# Designing a nanobody against a Burkholderia XRE regulator

A phenylalanine sits in a loop beside a helix, the only aromatic residue in a surface patch that also holds leucines, glycines and glutamates. The patch belongs to the target, an XRE family transcriptional regulator from Burkholderia, or possibly one domain of it. Every structure and outcome here is computed, and nothing comes from a binding experiment.

Target sequence: MSESQSVDTLGALAHLIRAARLQQGFTRDELANATGLSPKFISQVEAGKPTAQIGKVMLLLGELGVRLYAESSVEISEATALKAAQRRRSSHGG

Starting nanobody (VHH): QVQLVETGGGLVQPGGSLRLSCTASGFTFSDYATTWYRQAPGKQRELVAVIFRSLGSTNYTDSVRGRFTISRDNTKNMVYLQMNSLKPEDTAVYYCNVNARKSWGQGTQVTVSS

Predicted complex (target, then binder):
Amino acid sequence: MSESQSVDTLGALAHLIRAARLQQGFTRDELANATGLSPKFISQVEAGKPTAQIGKVMLLLGELGVRLYAESSVEISEATALKAAQRRRSSHGG
Amino acid sequence: QVQLVETGGGLVQPGGSLRLSCTASGFTFSDYATTWYRQAPGKQRELVAVIFRSLGSTNYTDSVRGRFTISRDNTKNMVYLQMNSLKPEDTAVYYCNVNARKSWGQGTQVTVSS
């Protein structure tokens, strides 16, 4: 599968996660055991729960082989990107 | 360019053992869930064993549980399927894949016959 799809809503991301799991034949219990997450958490993510912790969602995506790409209409200069990478000392005149 | 190569198949008597190997170019196995499948003549390809990426947990189809062991060697970037107590019904072409990618290798033939 070489086609990217938009996942800019909770429903679209939830459906992609469920589809990737089902395509591979994994149960929620197997995936929970594999990641250290709970089956309830996985079920909630597949239902589009808006308060799911992003770090855990990223762990789940990684186990399923789902890669996310971001498109932004905001142009970020090289200077701004470099400043963002220096987070610890930006207050000194960054 | 991800390419998977299965080796280690052969002809063996019932009760015998074989170890299959899965090698790859273009990726690191620890980044993926790796699954062994098999396909007997006239049948659909079926899942045999999986080793998951994050914690390395494993699971097996019921017919091989207790007889087959999937493992991953991250130092050598290889995945194995140790097959013990082989039965005629295990006769098939065996394939490995990562996260059900579309591209498949040629597989390796296992034949269990007296």

Numbering runs sequentially along each chain and follows no antibody scheme. All changes are in the binder, whose variable loops are CDR1, CDR2 and CDR3. Each variant is built on the running best and compared with it. The starting design holds that place first, although it has no reliable predicted pose.

## Variant 1

Problem: What does D31F/R53P/L55A/N99G, spanning all three loops, do to the starting design?

Solution: It comes out behind in the prediction. The changes remove two charges, stiffen CDR2 with proline and loosen CDR3 with glycine. Neither design settles reliably on the target, so contacts cannot explain the difference.

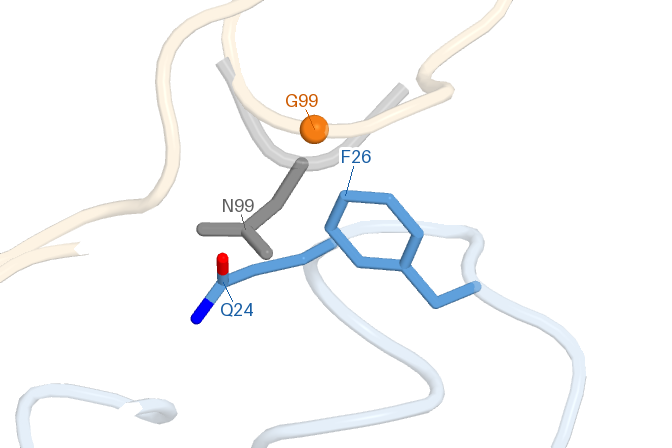
N99G near target Gln24 and Phe26, with the old binder laid onto the new pose and, as in all close-ups, the old side chain gray, the new one orange and target residues blue. Dashes in these pictures mark polar contacts in a single prediction; the description keeps to bonds found in a majority of the models.

## Variant 2

Problem: How does L55I in CDR2 fare?

Solution: It scores below the running best. Isoleucine is as hydrophobic as leucine but branches closer to the backbone. With placement uncertain for both, the cause is unclear.

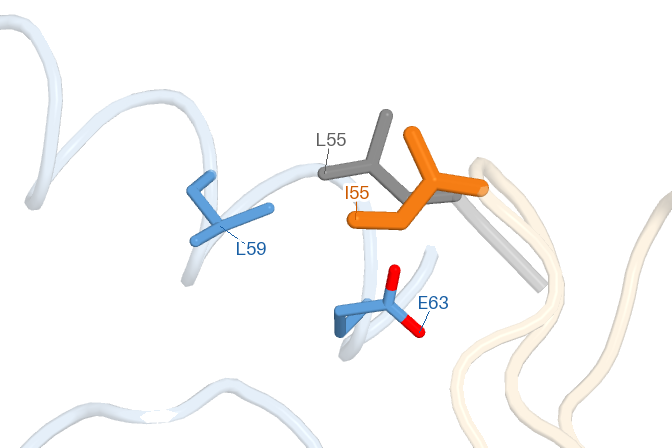
L55I near target Leu59 and Glu63, with the old binder laid onto the new pose.

## Variant 3

Problem: What follows from N59W, a large aromatic side chain in CDR2?

Solution: The prediction puts it behind the running best. Tryptophan offers a broad surface for contact, but on its own it yields no dependable pose.

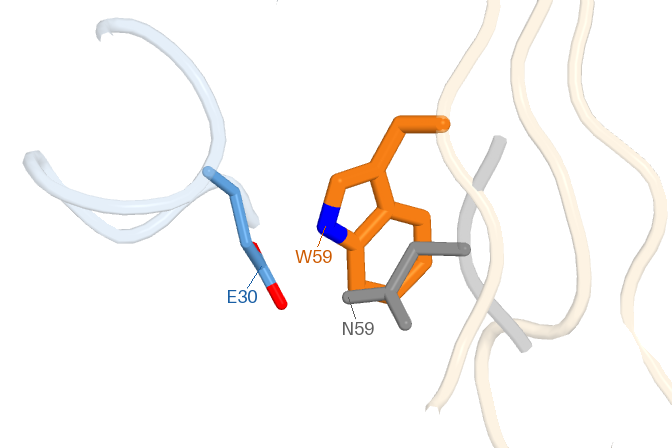
N59W with target Glu30.

## Variant 4

Problem: What happens with A33R/N59W, in CDR1 and CDR2?

Solution: It comes out far ahead in the prediction and becomes the running best. A defined pose appears. Binder Arg33 hydrogen-bonds to target Gln24 and the backbone of Glu63, and lies along target Glu63, Leu64 and Gly65. Binder Trp59 rests against target Phe26 and hydrogen-bonds to Glu30.

Arginine has a long stem and a hydrogen-donating tip, while tryptophan combines a flat ring with an NH, so each can serve polar and nonpolar neighbors. Comparison with variant 3 shows that Arg33 makes the difference when Trp59 is present. Whether it would suffice alone is untested.

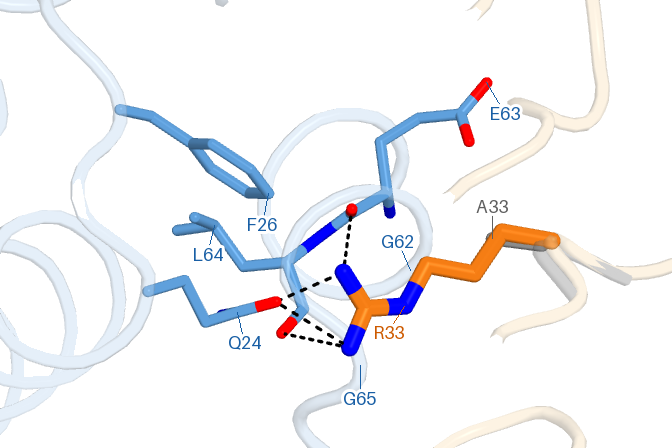
A33R among target Gln24, Phe26 and Gly62 to Gly65, with the old binder laid onto the new pose.

## Variant 5

Problem: What is the effect of A100G in CDR3?

Solution: It scores level with the running best and is not kept. Binder Ala100 sits against target Gly65, whereas glycine only brushes Gly65 and Arg67. The methyl group apparently adds little.

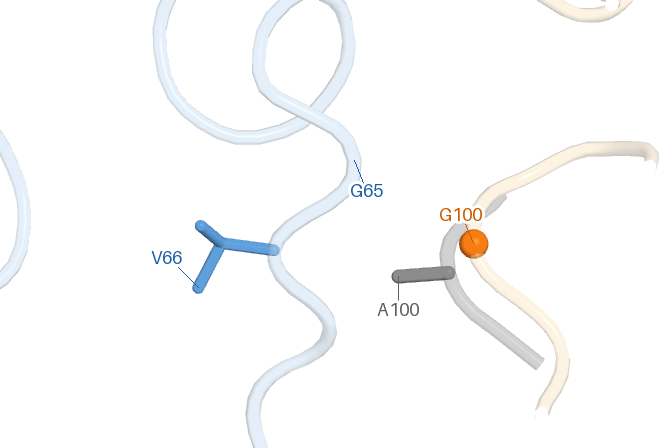
A100G beside target Gly65 and Val66.

## Variant 6

Problem: How does R33G/R53G/S57G/W59N, across CDR1 and CDR2, compare?

Solution: It scores far below the running best, and the pose becomes unreliable. Binder Arg53 has been bonding to target Glu63 through its backbone, and binder Ser57 only grazing target Ala34. Stripping away the extensive contacts of binder Arg33 and Trp59 is the likelier cause, although the four changes cannot be separated.

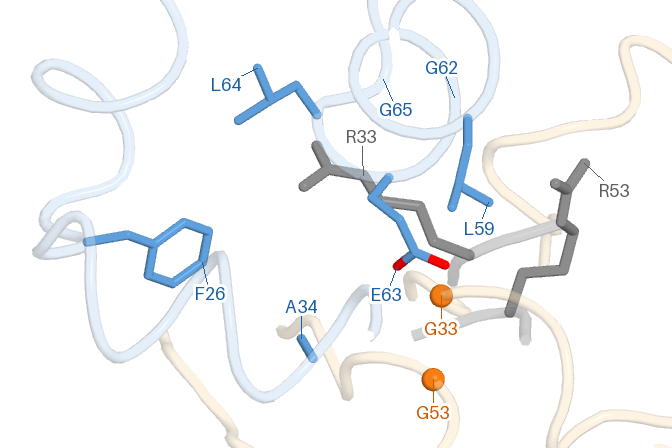
R33G and R53G near target Phe26, Ala34, Leu59 and Gly62 to Gly65.

## Variant 7

Problem: What does R53A/L55I do in CDR2?

Solution: It falls behind in the prediction. Binder Ala53 keeps the hydrogen bond to target Glu63, since that bond uses the backbone. Binder Leu55 skims target Asn33 through Gly36, while Ile55 skims only Asn33 and Ala34. Such faint differences do not clearly explain the result.

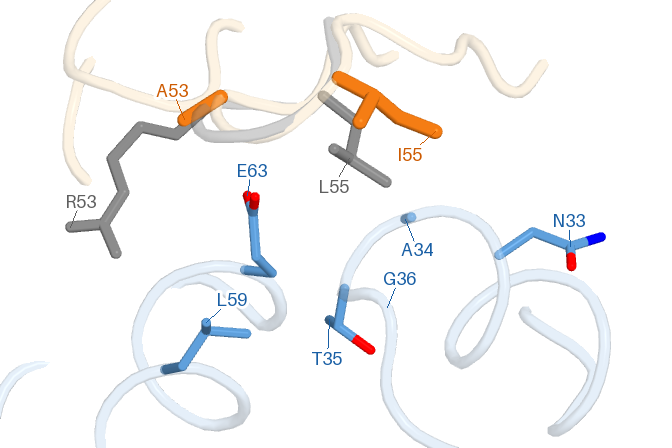
L55I and R53A near target Asn33 to Gly36, Leu59 and Glu63.

## Variant 8

Problem: What comes of R53A/S57G/N99G/A100G, which shrinks side chains in CDR2 and CDR3?

Solution: It scores above the running best, and all four changes are carried forward. Binder Ala53 retains the backbone bond to target Glu63, and Gly57 still grazes target Ala34. Binder Gly99 and Gly100 lightly touch target Gly65 and Arg67, giving up a faint contact with Gly62 and a firmer one with Gly65.

The gains appear at unchanged positions. Binder Phe52 now meets target Leu31, binder Ser54 hydrogen-bonds to the backbone of target Thr35, and binder Leu55 settles against that threonine. Smaller residues may let CDR2 seat more closely, but no single change can claim the credit.

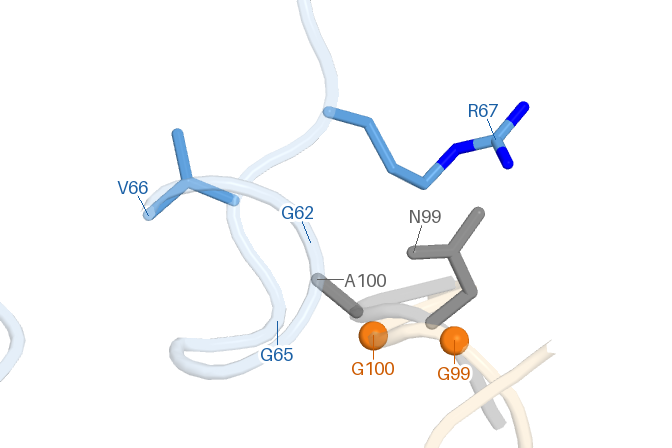
A100G and N99G near target Gly62, Gly65, Val66 and Arg67.

## Variant 9

Problem: How does S54D/G100Y, in CDR2 and CDR3, fare?

Solution: The prediction places it far behind, with no trustworthy pose. Binder Ser54 has been hydrogen-bonding to target Glu63 and the Thr35 backbone, and aspartate would bring a negative charge next to that glutamate. Tyrosine adds bulk where binder Gly100 just reaches target Gly65 and Arg67. Repulsion, crowding or both could be responsible.

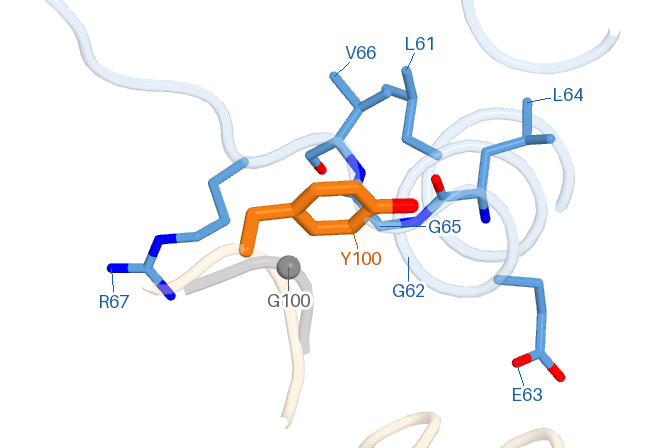
G100Y near target Leu61 to Arg67, with the variant laid onto the earlier pose.

## Variant 10

Problem: What is the result of R33E/T58R/G99Q/R101V, touching all three loops?

Solution: It scores far below the running best and loses its defined placement. Glutamate cannot donate the hydrogen bonds of binder Arg33 and may be repelled by target Glu63, making it the leading suspect. Binder Thr58 has no steady contact to lose and Gly99 only faint ones, while Arg101 lies against the like-charged target Arg67. Their shares of the result are unknown.

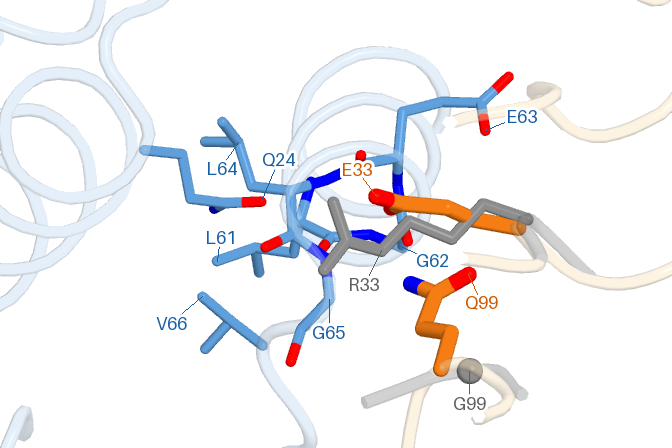
R33E and G99Q near target Gln24 and Leu61 to Val66, with the variant laid onto the earlier pose.

## Variant 11

Problem: What does S54L, a polar-to-hydrophobic change in CDR2, do?

Solution: It ties with the running best, so serine stays. Binder Leu54 keeps the backbone bond to target Glu63 but loses serine's other hydrogen bonds, to Glu63 and Thr35. Instead it nestles against target Thr35, Leu59 and Glu63. Nonpolar contact seems to compensate for the lost bonds.

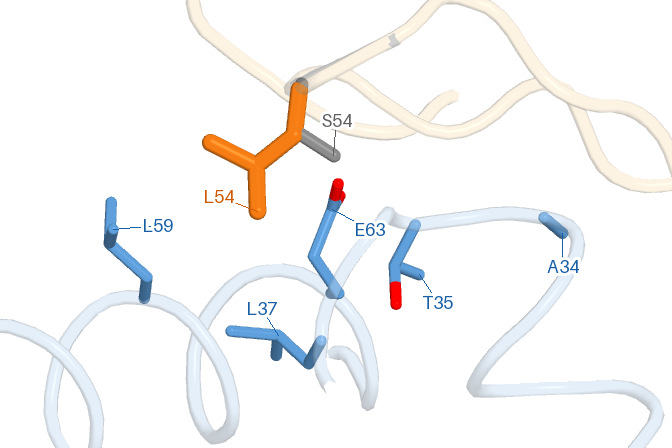
S54L among target Ala34, Thr35, Leu37, Leu59 and Glu63.

## Variant 12

Problem: How does D31N/R33A/A53G/W59N, in CDR1 and CDR2, compare?

Solution: It comes out far behind in the prediction, with no settled pose. Binder Asp31 makes no steady contact, and Ala53 bonds to target Glu63 through its backbone. Restoring the starting residues at binder positions 33 and 59 probably matters more, as it removes the side chains that reach target Gln24, Phe26, Glu30 and Glu63.

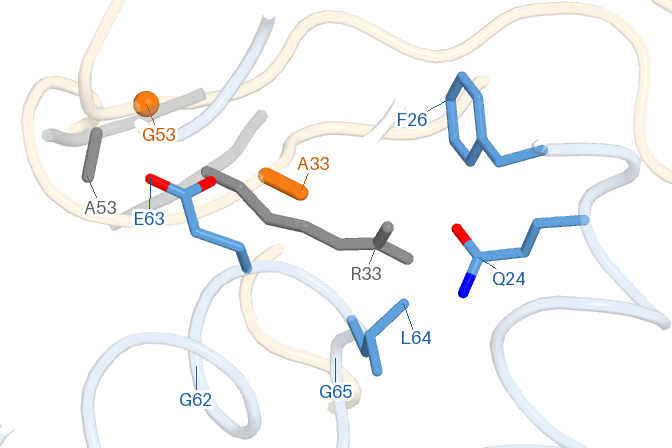
R33A and A53G near target Gln24, Phe26 and Gly62 to Gly65.

## Variant 13

Problem: What happens with R33N alone in CDR1?

Solution: It scores far below the running best, and the pose is no longer dependable. Asparagine can donate hydrogen bonds, but it is short and neutral. It probably cannot reach both target Gln24 and the Glu63 backbone while covering Leu64 and Gly65. This change isolates the importance of binder Arg33.

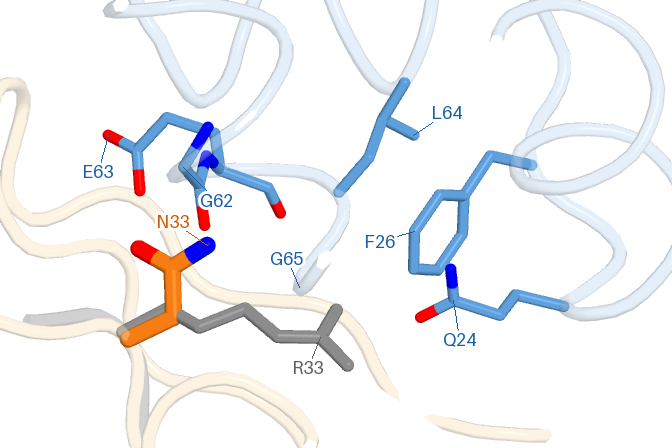
R33N near target Gln24, Phe26 and Gly62 to Gly65, with the variant laid onto the earlier pose.

## Variant 14

Problem: What is the effect of G57W in CDR2?

Solution: The variant lands far behind in the prediction and cannot be placed reliably. Binder Gly57 just touches target Ala34, as serine did earlier. A spot that accepts those small residues likely lacks room for tryptophan against the target helix.

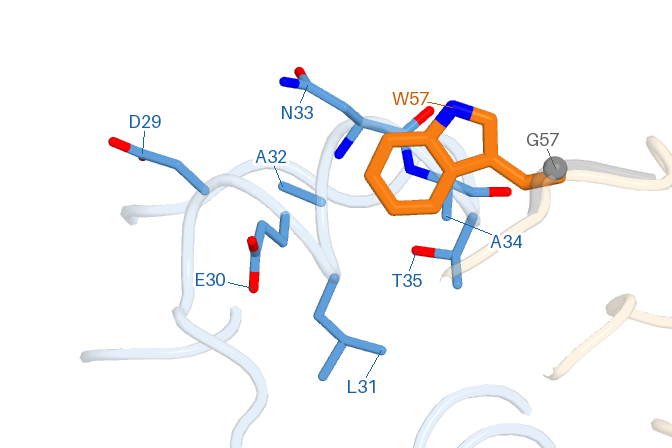
G57W beside target Asp29 to Thr35, with the variant laid onto the earlier pose.

## Variant 15

Problem: What does F52Y, adding a hydroxyl in CDR2, do?

Solution: It scores far below the running best, leaving the pose uncertain. Binder Phe52 fits among target Phe26, Leu31, Ala34 and Glu63, a largely nonpolar setting. The hydroxyl may crowd this pocket or be buried without a suitable partner.

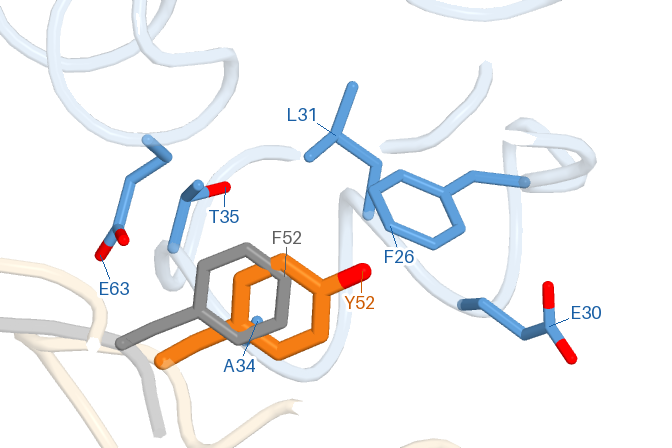
F52Y among target Phe26, Glu30, Leu31, Ala34, Thr35 and Glu63.

## Variant 16

Problem: How does R101Q in CDR3 fare?

Solution: The prediction is about even, and arginine stays. Binder Arg101 lies against target Arg67 despite their shared positive charge. Glutamine removes the repulsion but also most of the contact, so the effects may cancel or both be small.

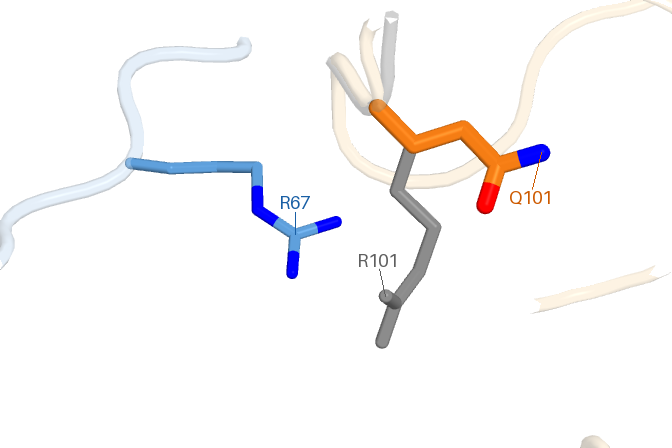
R101Q beside target Arg67.

## Variant 17

Problem: What follows from V50H/F52E in CDR2?

Solution: It comes out far behind in the prediction, without a credible pose. Binder Val50 and Phe52 both press against target Phe26, and the changes make that hydrophobic surface polar. Glutamate would also sit near target Leu31 and the like-charged Glu63. This fits the tyrosine result, though histidine's part is not isolated.

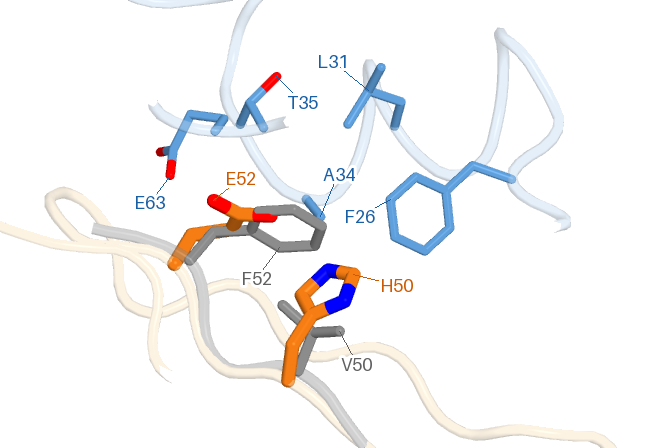
F52E and V50H near target Phe26, Leu31, Ala34, Thr35 and Glu63, with the variant laid onto the earlier pose.

## Variant 18

Problem: What does L55I do in the current CDR2?

Solution: It scores above the running best and is kept. Binder Leu55 contacts target Thr35, whereas Ile55 fits against both Ala34 and Thr35. Binder Gly57 also gains a backbone-to-backbone hydrogen bond with target Ala34.

The same change comes out behind in variants 2 and 7, so its value seems to depend on context. Isoleucine's shape may help only once CDR2 sits close to the target.

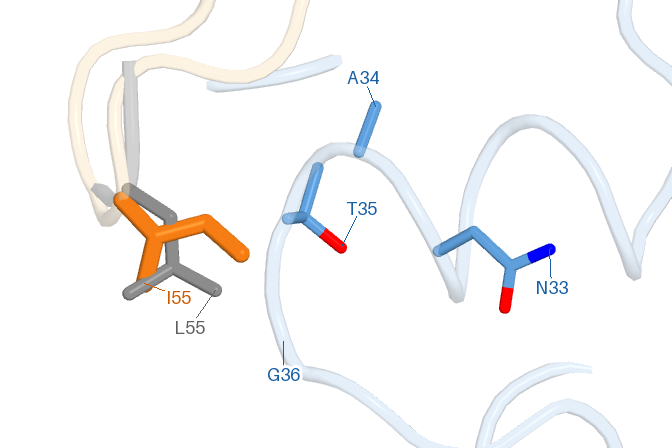
L55I beside target Asn33, Ala34, Thr35 and Gly36.

## The final design

Variant 18 is the overall best and carries A33R/R53A/L55I/S57G/N59W/N99G/A100G. It comes out far ahead of the start in the prediction, with a moderately confident interface.

Final sequence: QVQLVETGGGLVQPGGSLRLSCTASGFTFSDYRTTWYRQAPGKQRELVAVIFASIGGTWYTDSVRGRFTISRDNTKNMVYLQMNSLKPEDTAVYYCNVGGRKSWGQGTQVTVSS

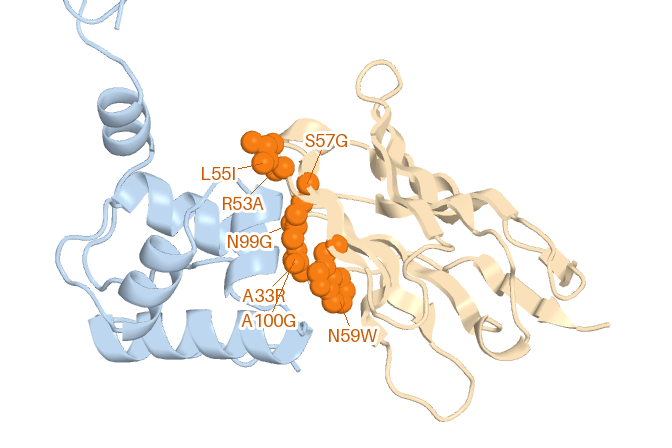
The final complex, with the target pale blue, the binder pale orange and side chains that differ from the start as orange spheres.

## What this target wants from a binder

The predictions favor a hydrophobic cluster around target Phe26, made of binder Val50, Phe52, Trp59 and framework Leu47. Phe52 also reaches target Leu31, Ala34, Thr35 and Glu63, and Trp59 adds a hydrogen bond to target Glu30. Alongside this cluster they favor the long, positive binder Arg33, bridging target Gln24 and the Glu63 backbone. Single changes support Arg33 and Phe52 most directly.

They also favor a CDR2 that lies close to target Ala34, Thr35 and Glu63. Binder position 53 contributes its backbone, position 54 accepts serine or leucine, and position 55 suits isoleucine when 57 is glycine in the final setting. CDR3 makes lighter contact, tolerating glycine at 100 and glutamine at 101.

The predictions argue against a short side chain at binder position 33, a polar group on the ring at 52 and bulk at 57. Acidic residues facing target Glu63 also look unfavorable, although they appear only in combination with other changes.